Mutating a nanobody against an Actinomycetes sulfurtransferase

The target is a sulfurtransferase from Actinomycetes, possibly a single domain of it.

Target sequence: MGADALERVAVVVDARAPERFRGEAEPVDPVAGHVPGAVNVDTARNLDNHGHFRGAAELRELYAGVGATEGADVAAYCGSGVTATHDILAMEVAGIHSALFASSWSGWVADPEHPVERG

Starting nanobody (both chains are numbered sequentially): QVQLVETGGGLVQTGGSLRLSCKASGRTSRIYKMGWFRQAPGKERDFVAKISVYRGTTTYADSVKGRFTISRDNASNMVYLLMNNLKPEDTAVYYCAALHMFSSRPFSPDSASYWGQGTQVTVSS

This is the structural model for those sequences.
């Protein structure tokens, strides 16, 4: 999905650890925080007690809780664009189509005019 | 999802001043640049000025530097263009435009995310 198509996205999912999302820790990039309006679903939340993906119904409920539902325009990102595919796969299991914001947090903060949210 | 509405256009004599206003409404939280373009009859739409929503950084076309001032009121989602020392060549339809924060393209007539309807500015000699 190209960057212009992301303009239509209603729900932006941040796949990183909550500490990075809130801006409490940022070991990689010069700016801490998240994309304004993003919601956080750490990839660990896709997994059950045994390290397997949760079932489709469980994942559907998890993502619906943050507004990511079938038919919604959803994108996911992480630090550098690799780990976000875990959330995208989980959403596919749940019947939710989503796209990768490949440049992710690193790409976002490379432009100093991009806004940042914390908390 | 975002609507832009311009006001403040009109007829003015050479050397005069006008202030254009642009009200943004709807899902404005994802806009990170706003600004103005203008289109004279028979010409392409040209850049006039832009302002960064987050940092307030302003940029102007060379033809308007020193005469025009862009500003923004974050509380009201208003962007203004104060046009001083107007000249006949400033005559055009002025369009408010905004860029979505996910856009990777420059702020240009081909890549702005949202447009207003335009307001006519006519500078008489």
């Amino acid at each position: 999905m190209g960057a212009d198509a992301l303009e239509r996205v209603a729900v932006v999912v941040d796949a990183r650890a909550p500490e990075r999302f809130r801006g409490e820790a940022e070991p990689v990039d010069p700016v801490a925080g998240h994309v304004p309006g993003a919601v956080n679903v750490d990839t660990a939340r896709n997994l059950d007690n045994h390290g397997h993906f949760r079932g489709a119904a469980e994942l559907r409920e998890l993502y619906a809780g943050v507004g990511a539902t079938e038919g919604a325009d959803v994108a996911a990102y992480c630090g550098s664009g690799v780990t976000a595919t875990h959330d995208i796969l989980a959403m596919e299991v749940a019947g939710i189509h989503s796209a990768l914001f490949a440049s992710s947090w690193s790409g976002w903060v490379a432009d100093p005019e991009h806004p940042v949210e914390r908390g | 999802q975002v609507q832009l509405v311009e006001t403040g256009g009109g007829l003015v004599q050479t050397g005069g001043s006008l202030r254009l206003s642009c009200k943004a409404s709807g899902r404005t939280s994802r806009i990170y640049k706003m600004g103005w373009f203008r289109q004279a009859p028979g010409k392409e739409r040209d850049f006039v000025a832009k302002i960064s929503v987050y940092r307030g950084t302003t940029t102007y076309a060379d033809s308007v530097k020193g005469r025009f001032t862009i500003s923004r009121d974050n509380a009201s989602n208003m962007v203004y263009l104060l046009m001083n020392n107007l000249k006949p060549e400033d005559t055009a339809v002025y369009y408010c435009a905004a860029l979505h924060m996910f856009s990777s393209r420059p702020f240009s007539p081909d890549s702005a995310s949202y447009w207003g309807q335009g307001t006519q500015v006519t500078v008489s000699s």

All structures and binding outcomes here were predicted by computation, and none was measured.

Round 1 tried Y54A in CDR2. Think of it as a predicted downgrade to binding. It cut a large aromatic side chain down to a methyl group, but neither the start nor the mutant had a reliable docked position, so there were no contacts to explain the result.

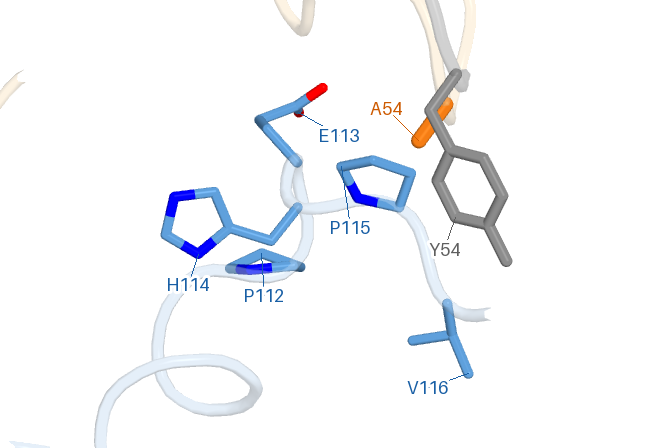
Y54A near target residues Pro112 to Val116, with the old side chain gray, the new one orange and the target's residues blue. In every panel, a dashed line is a polar contact in that particular model; the description keeps to bonds found in a majority of the models.

Round 2 tried M101L in CDR3. Relative to the start, it was predicted to bind worse. Leucine kept the position hydrophobic with less reach and flexibility, but the binding mode remained unresolved.

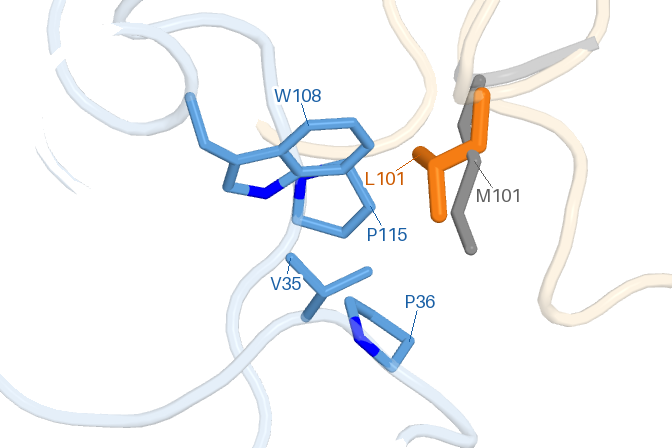
M101L with the target's Val35, Pro36, Trp108 and Pro115.

After Y32F in CDR1, in round 3, the nanobody was expected to hold the target more loosely. Only a hydroxyl was removed, and without a trustworthy complex its role was unclear.

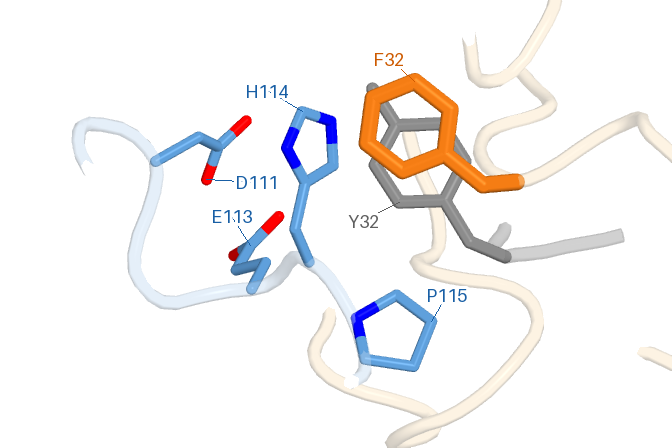
Y32F with the target's Asp111, Glu113, His114 and Pro115.

Round 4 evaluated S52T and R55P together in CDR2, and the modelled binding was weaker. The pair added a methyl group, removed a positive charge and constrained the backbone, but the placement was too uncertain to blame either mutation.

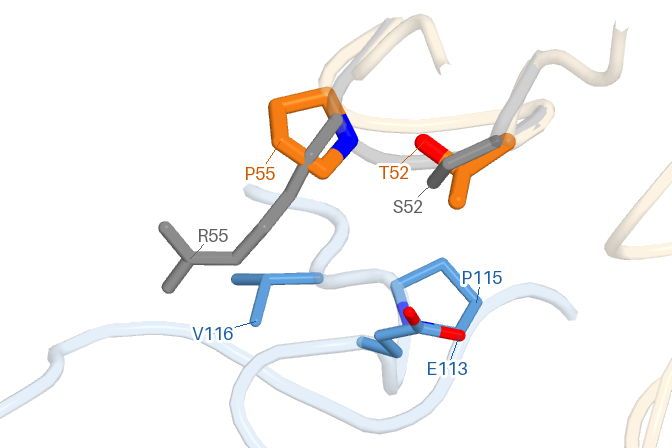
S52T and R55P near the target's Glu113, Pro115 and Val116, with the old binder overlaid on the new pose.

Round 5 combined R30K, R55Y and F102R, one in each CDR, and predicted binding was impaired. Again no dependable complex emerged to explain why.

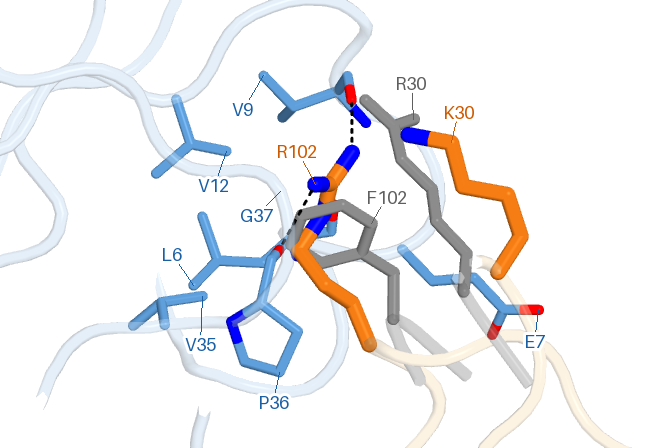
R30K and F102R near the target's Leu6, Glu7, Val12 and Val35, with the old binder overlaid on the new pose.

In round 6, M101I was computed to be detrimental to binding. Like leucine, the branched isoleucine left the docking unsettled. The start was still the best design so far.

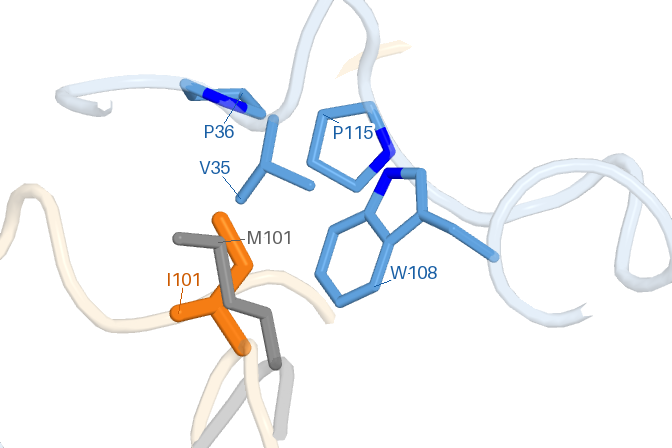
M101I with the target's Val35, Pro36, Trp108 and Pro115.

Round 7 paired S29K in CDR1 with Y54A. Think of this as a predicted upgrade. The nanobody now took up a well-defined position, with its Lys29 forming a salt bridge to the target's Glu117 and its Ala54 resting against the target's Glu113. Since Y54A alone had fared worse, the lysine made the difference in this background, probably by putting a long, positive side chain within reach of an acidic one. Both mutations were carried forward.

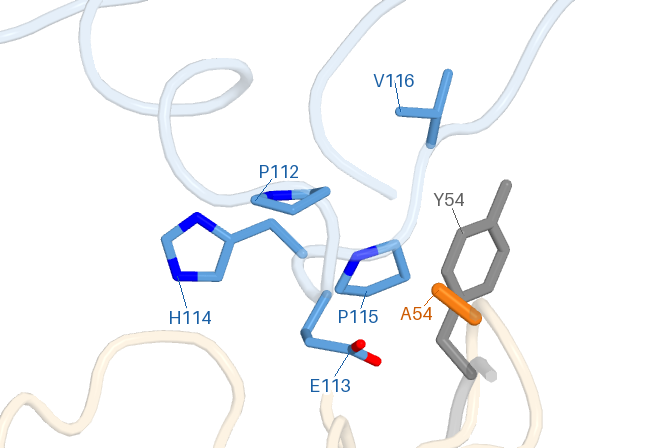
Y54A with target residues Pro112 to Val116.

Round 8 tried Y32L, which was predicted to bind better than the best design so far. The binder's Tyr32 had lain across the target's Glu113, His114 and Pro115. Leucine touched only His114, while the binder's Ala54 gained contact with Pro115. The smaller side chain may have let CDR2 settle closer to this target loop. Y32L was kept.

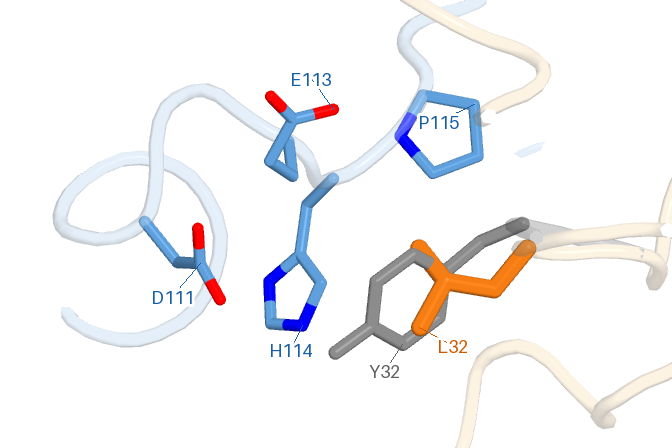
Y32L with the target's Asp111, Glu113, His114 and Pro115.

After R55M and R105N in round 9, the modelled grip on the target was far looser. The binder's Arg55 had leaned on the target's Pro112 and Glu113, and its Arg105 in CDR3 had formed a salt bridge with the target's Glu7. With both replaced, the complex could no longer be placed reliably. Removing positive charge beside glutamates was a plausible cause, though the two effects could not be separated. The pair was dropped.

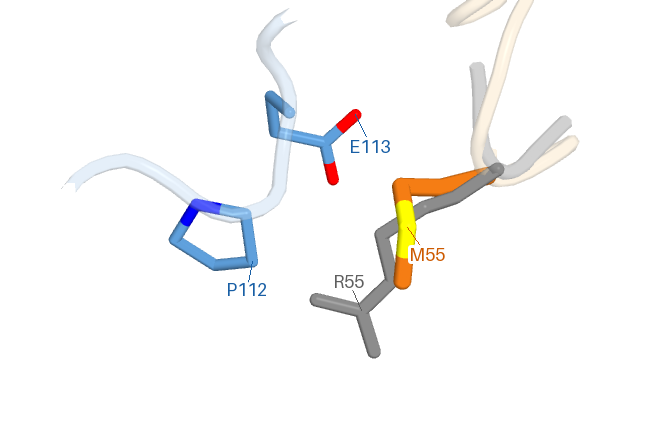
R55M near the target's Pro112 and Glu113, with the variant overlaid on the earlier design's pose.

Round 10 evaluated L32V, and predicted binding was much weaker. The binder's Leu32 had sat against the target's His114, whereas the valine mutant had no dependable binding mode. Valine may have been too short to fill that space, so leucine stayed.

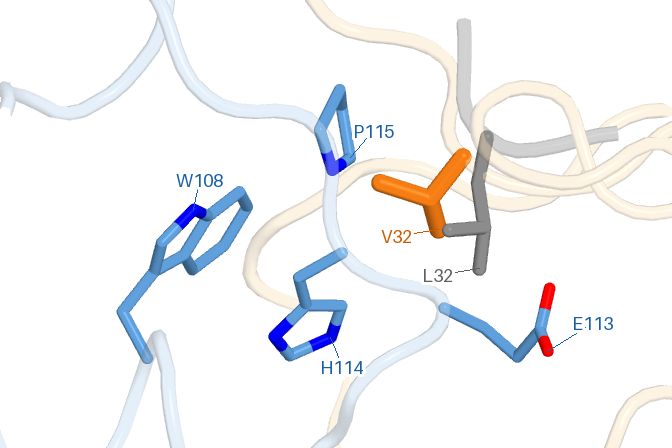
L32V with the target's Trp108, Glu113, His114 and Pro115.

Round 11 changed CDR3 with H100N, M101I and S104R, and computed binding improved. The binder's Asn100 lay against the target's Glu7, as histidine had. Its Ile101 kept methionine's contact with the target's Trp108 but traded Val35 and Pro36 for Pro115. Its Arg104 rested on the target's Ala3, which serine had only grazed.

Isoleucine suits a nonpolar surface of tryptophan and proline, and the longer arginine may have added useful contact. None could be credited individually, especially as M101I alone had been unfavorable in the starting design. All three were carried forward.

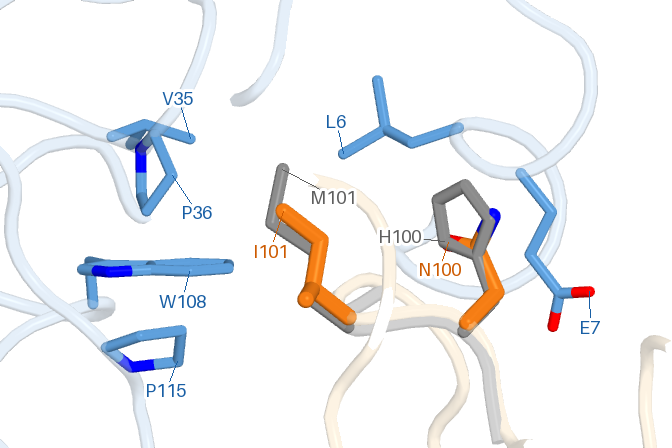
H100N and M101I with the target's Glu7, Val35, Pro36, Trp108 and Pro115.

In round 12, L32I was predicted to be roughly neutral for binding. Isoleucine kept leucine's contact with the target's His114 and also reached Glu113 and Pro115, to no clear benefit. It branches next to the backbone as valine does, so valine's trouble was more likely size than branching, although CDR3 had changed in between. Leucine was retained.

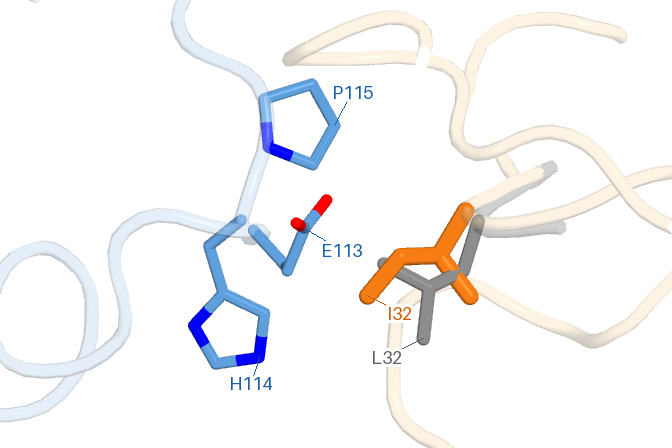
L32I with the target's Glu113, His114 and Pro115.

Round 13 tried R55I. Think of it as a large predicted downgrade. By now the binder's Arg55 lay against the target's Pro112 and formed a salt bridge with Glu113. Isoleucine still touched Glu113 but could not pair with its charge. The binder's Ser52 and Thr57 also lost their hydrogen bonds to that glutamate, and Ala54 lost contact with it. This suggested that arginine helped organize CDR2 around Glu113, and it stayed.

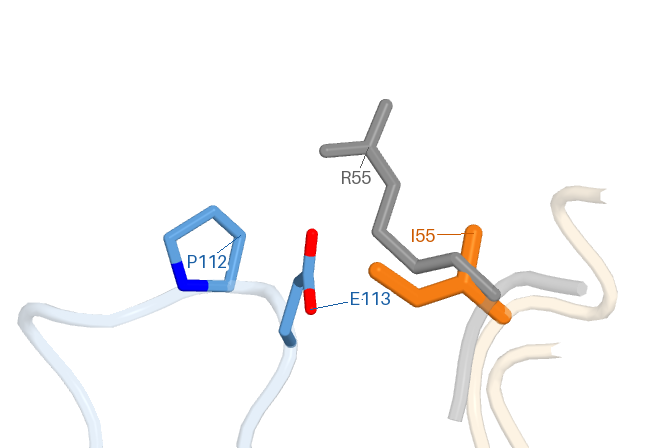
R55I with the target's Pro112 and Glu113.

Round 14 tried R55Y, which was expected to bind worse than the best design so far. Tyrosine kept the contact with the target's Pro112, but its position no longer offered a salt bridge to Glu113, and the hydrogen bonds from the binder's Ser52 and Thr57 disappeared again. The binder's Lys33 paired with Glu113 instead, which may explain why the loss was smaller than with isoleucine. Tyrosine was not kept.

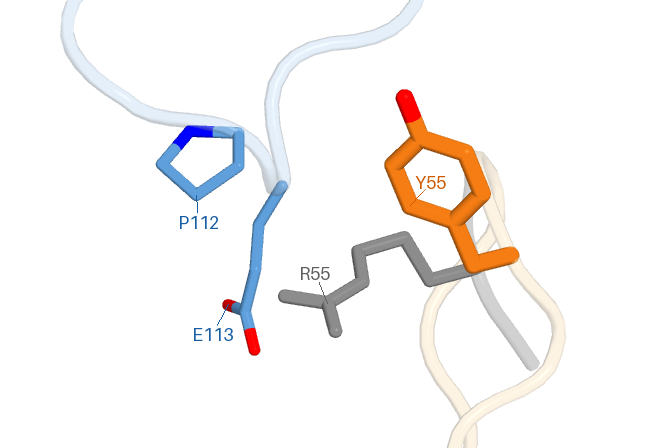
R55Y with the target's Pro112 and Glu113.

After S52A in round 15, the nanobody was predicted to hold on about as tightly as before. Serine's hydrogen bond to the target's Glu113 vanished, and alanine made no consistent contact. The binder's Thr57 lost its hydrogen bond too, and Arg55 no longer lay snugly against the glutamate. A new salt bridge from the binder's Lys33 to Glu113 may have compensated. Serine stayed.

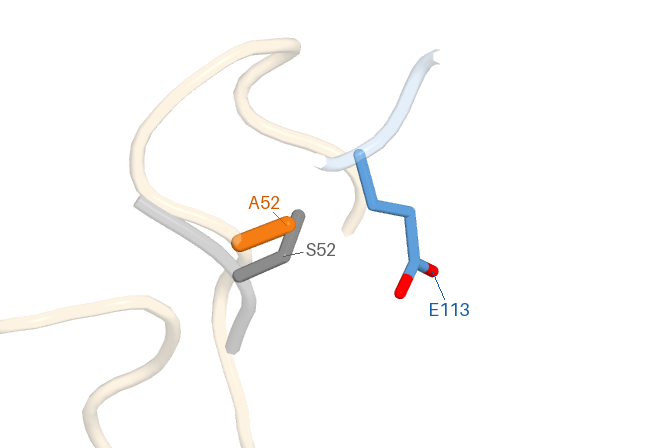
S52A with the target's Glu113.

Round 16 evaluated S52G, and modelled binding was stronger. Glycine also gave up the hydrogen bond and only brushed the target's Glu113, but the neighboring contacts survived. The contacts alone did not explain the gain. Perhaps the extra room or backbone freedom helped CDR2 fit around the glutamate. S52G was carried forward.

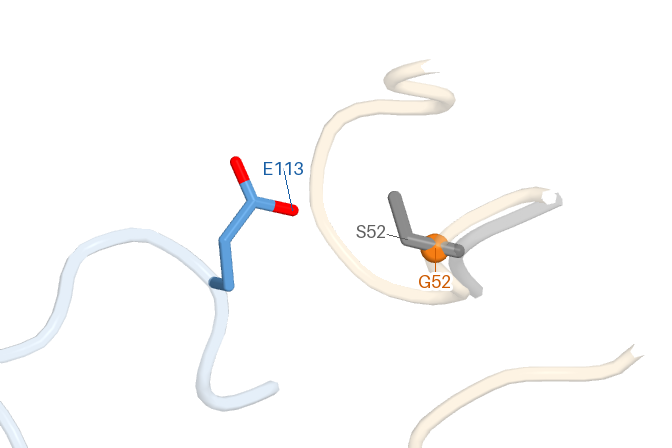
S52G with the target's Glu113.

Round 17 combined K29S, L32K and A54Y, and predicted binding was severely impaired. The binder's Ser29 still touched the target's Pro36 but lost Gly37 and the salt bridge to Glu117. Its Lys32 kept the target's His114 and added Pro115. Its Tyr54 lay along the target's His114, Pro115 and Val116, without alanine's contact to Glu113.

The binder's Arg55 meanwhile exchanged its Glu113 salt bridge for a hydrogen bond to the backbone of the target's Pro112. The broken charge pairs probably outweighed the added contacts, but no single mutation could be blamed. None was kept.

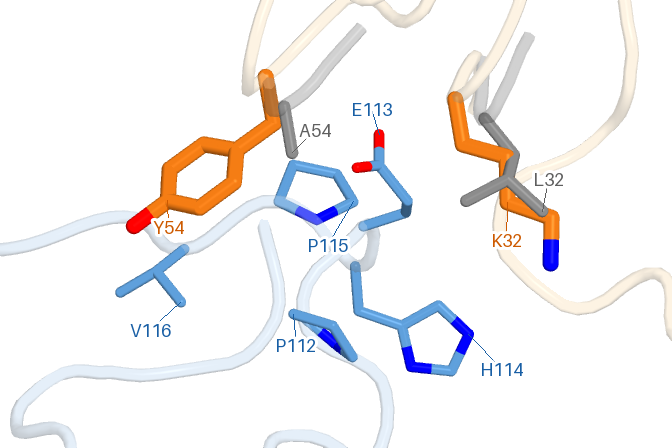
L32K and A54Y with target residues Pro112 to Val116.

In round 18, A54F was computed to be detrimental. Phenylalanine kept alanine's contacts with the target's Glu113 and Pro115 and added His114, yet the binder's Arg55 again lost its salt bridge. Once the nanobody was docked this way, a ring at position 54 seemed to disturb the neighboring arginine. Alanine stayed.

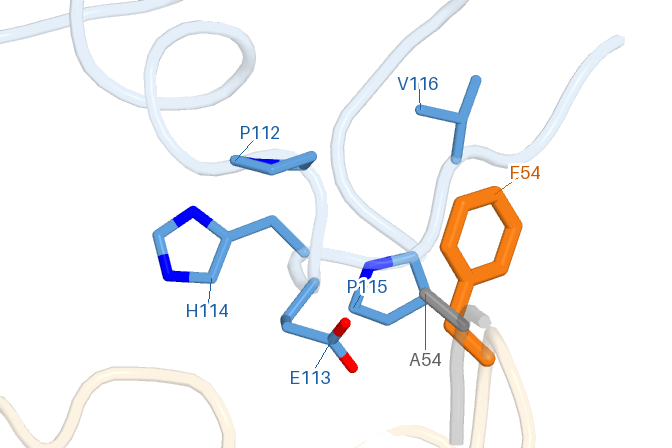
A54F with target residues Pro112 to Val116.

The best design overall came from round 16 and carried S29K, Y32L, S52G, Y54A, H100N, M101I and S104R. It had a confidently modelled interface and was predicted to bind far better than the start.

Final sequence: QVQLVETGGGLVQTGGSLRLSCKASGRTKRILKMGWFRQAPGKERDFVAKIGVARGTTTYADSVKGRFTISRDNASNMVYLLMNNLKPEDTAVYYCAALNIFSRRPFSPDSASYWGQGTQVTVSS

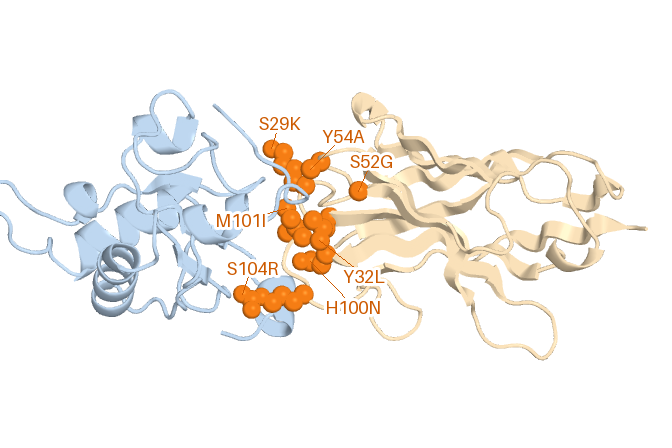
The final complex, with the target pale blue, the binder pale orange and the side chains that differ from the start shown as orange spheres.

For this target, the predictions favor positive side chains facing the acidic loop residues: the binder's Lys29 for the target's Glu117, and Arg55, supported by a hydrogen bond from Thr57, for Glu113. Around the arginine they favor small residues, glycine at 52 and alanine at 54. Binder position 32 does best with a medium-sized aliphatic side chain, leucine or isoleucine, against the target's His114.

CDR3 supplies the hydrophobic center of the modelled interface. The binder's Ile101 meets the target's Pro36, Trp108 and Pro115, and its Phe102 nestles among the target's Leu6, Val12, Val35, Phe101 and Trp108. Nearby, the binder's Asn100 and Ser103 engage the target's Glu7 and its Arg104 covers Ala3, while Gln1, Arg27 and Arg30 hydrogen-bond to the target backbone at Glu7, Ala10 and Val9, respectively. These contacts were not tested individually in the docked design.

The predictions argue against uncharged replacements for the binder's Arg55, giving up Lys29, shrinking position 32 to valine, or putting an aromatic ring at 54 in this binding mode. Extra contact with the target was not worth a lost salt bridge to Glu113.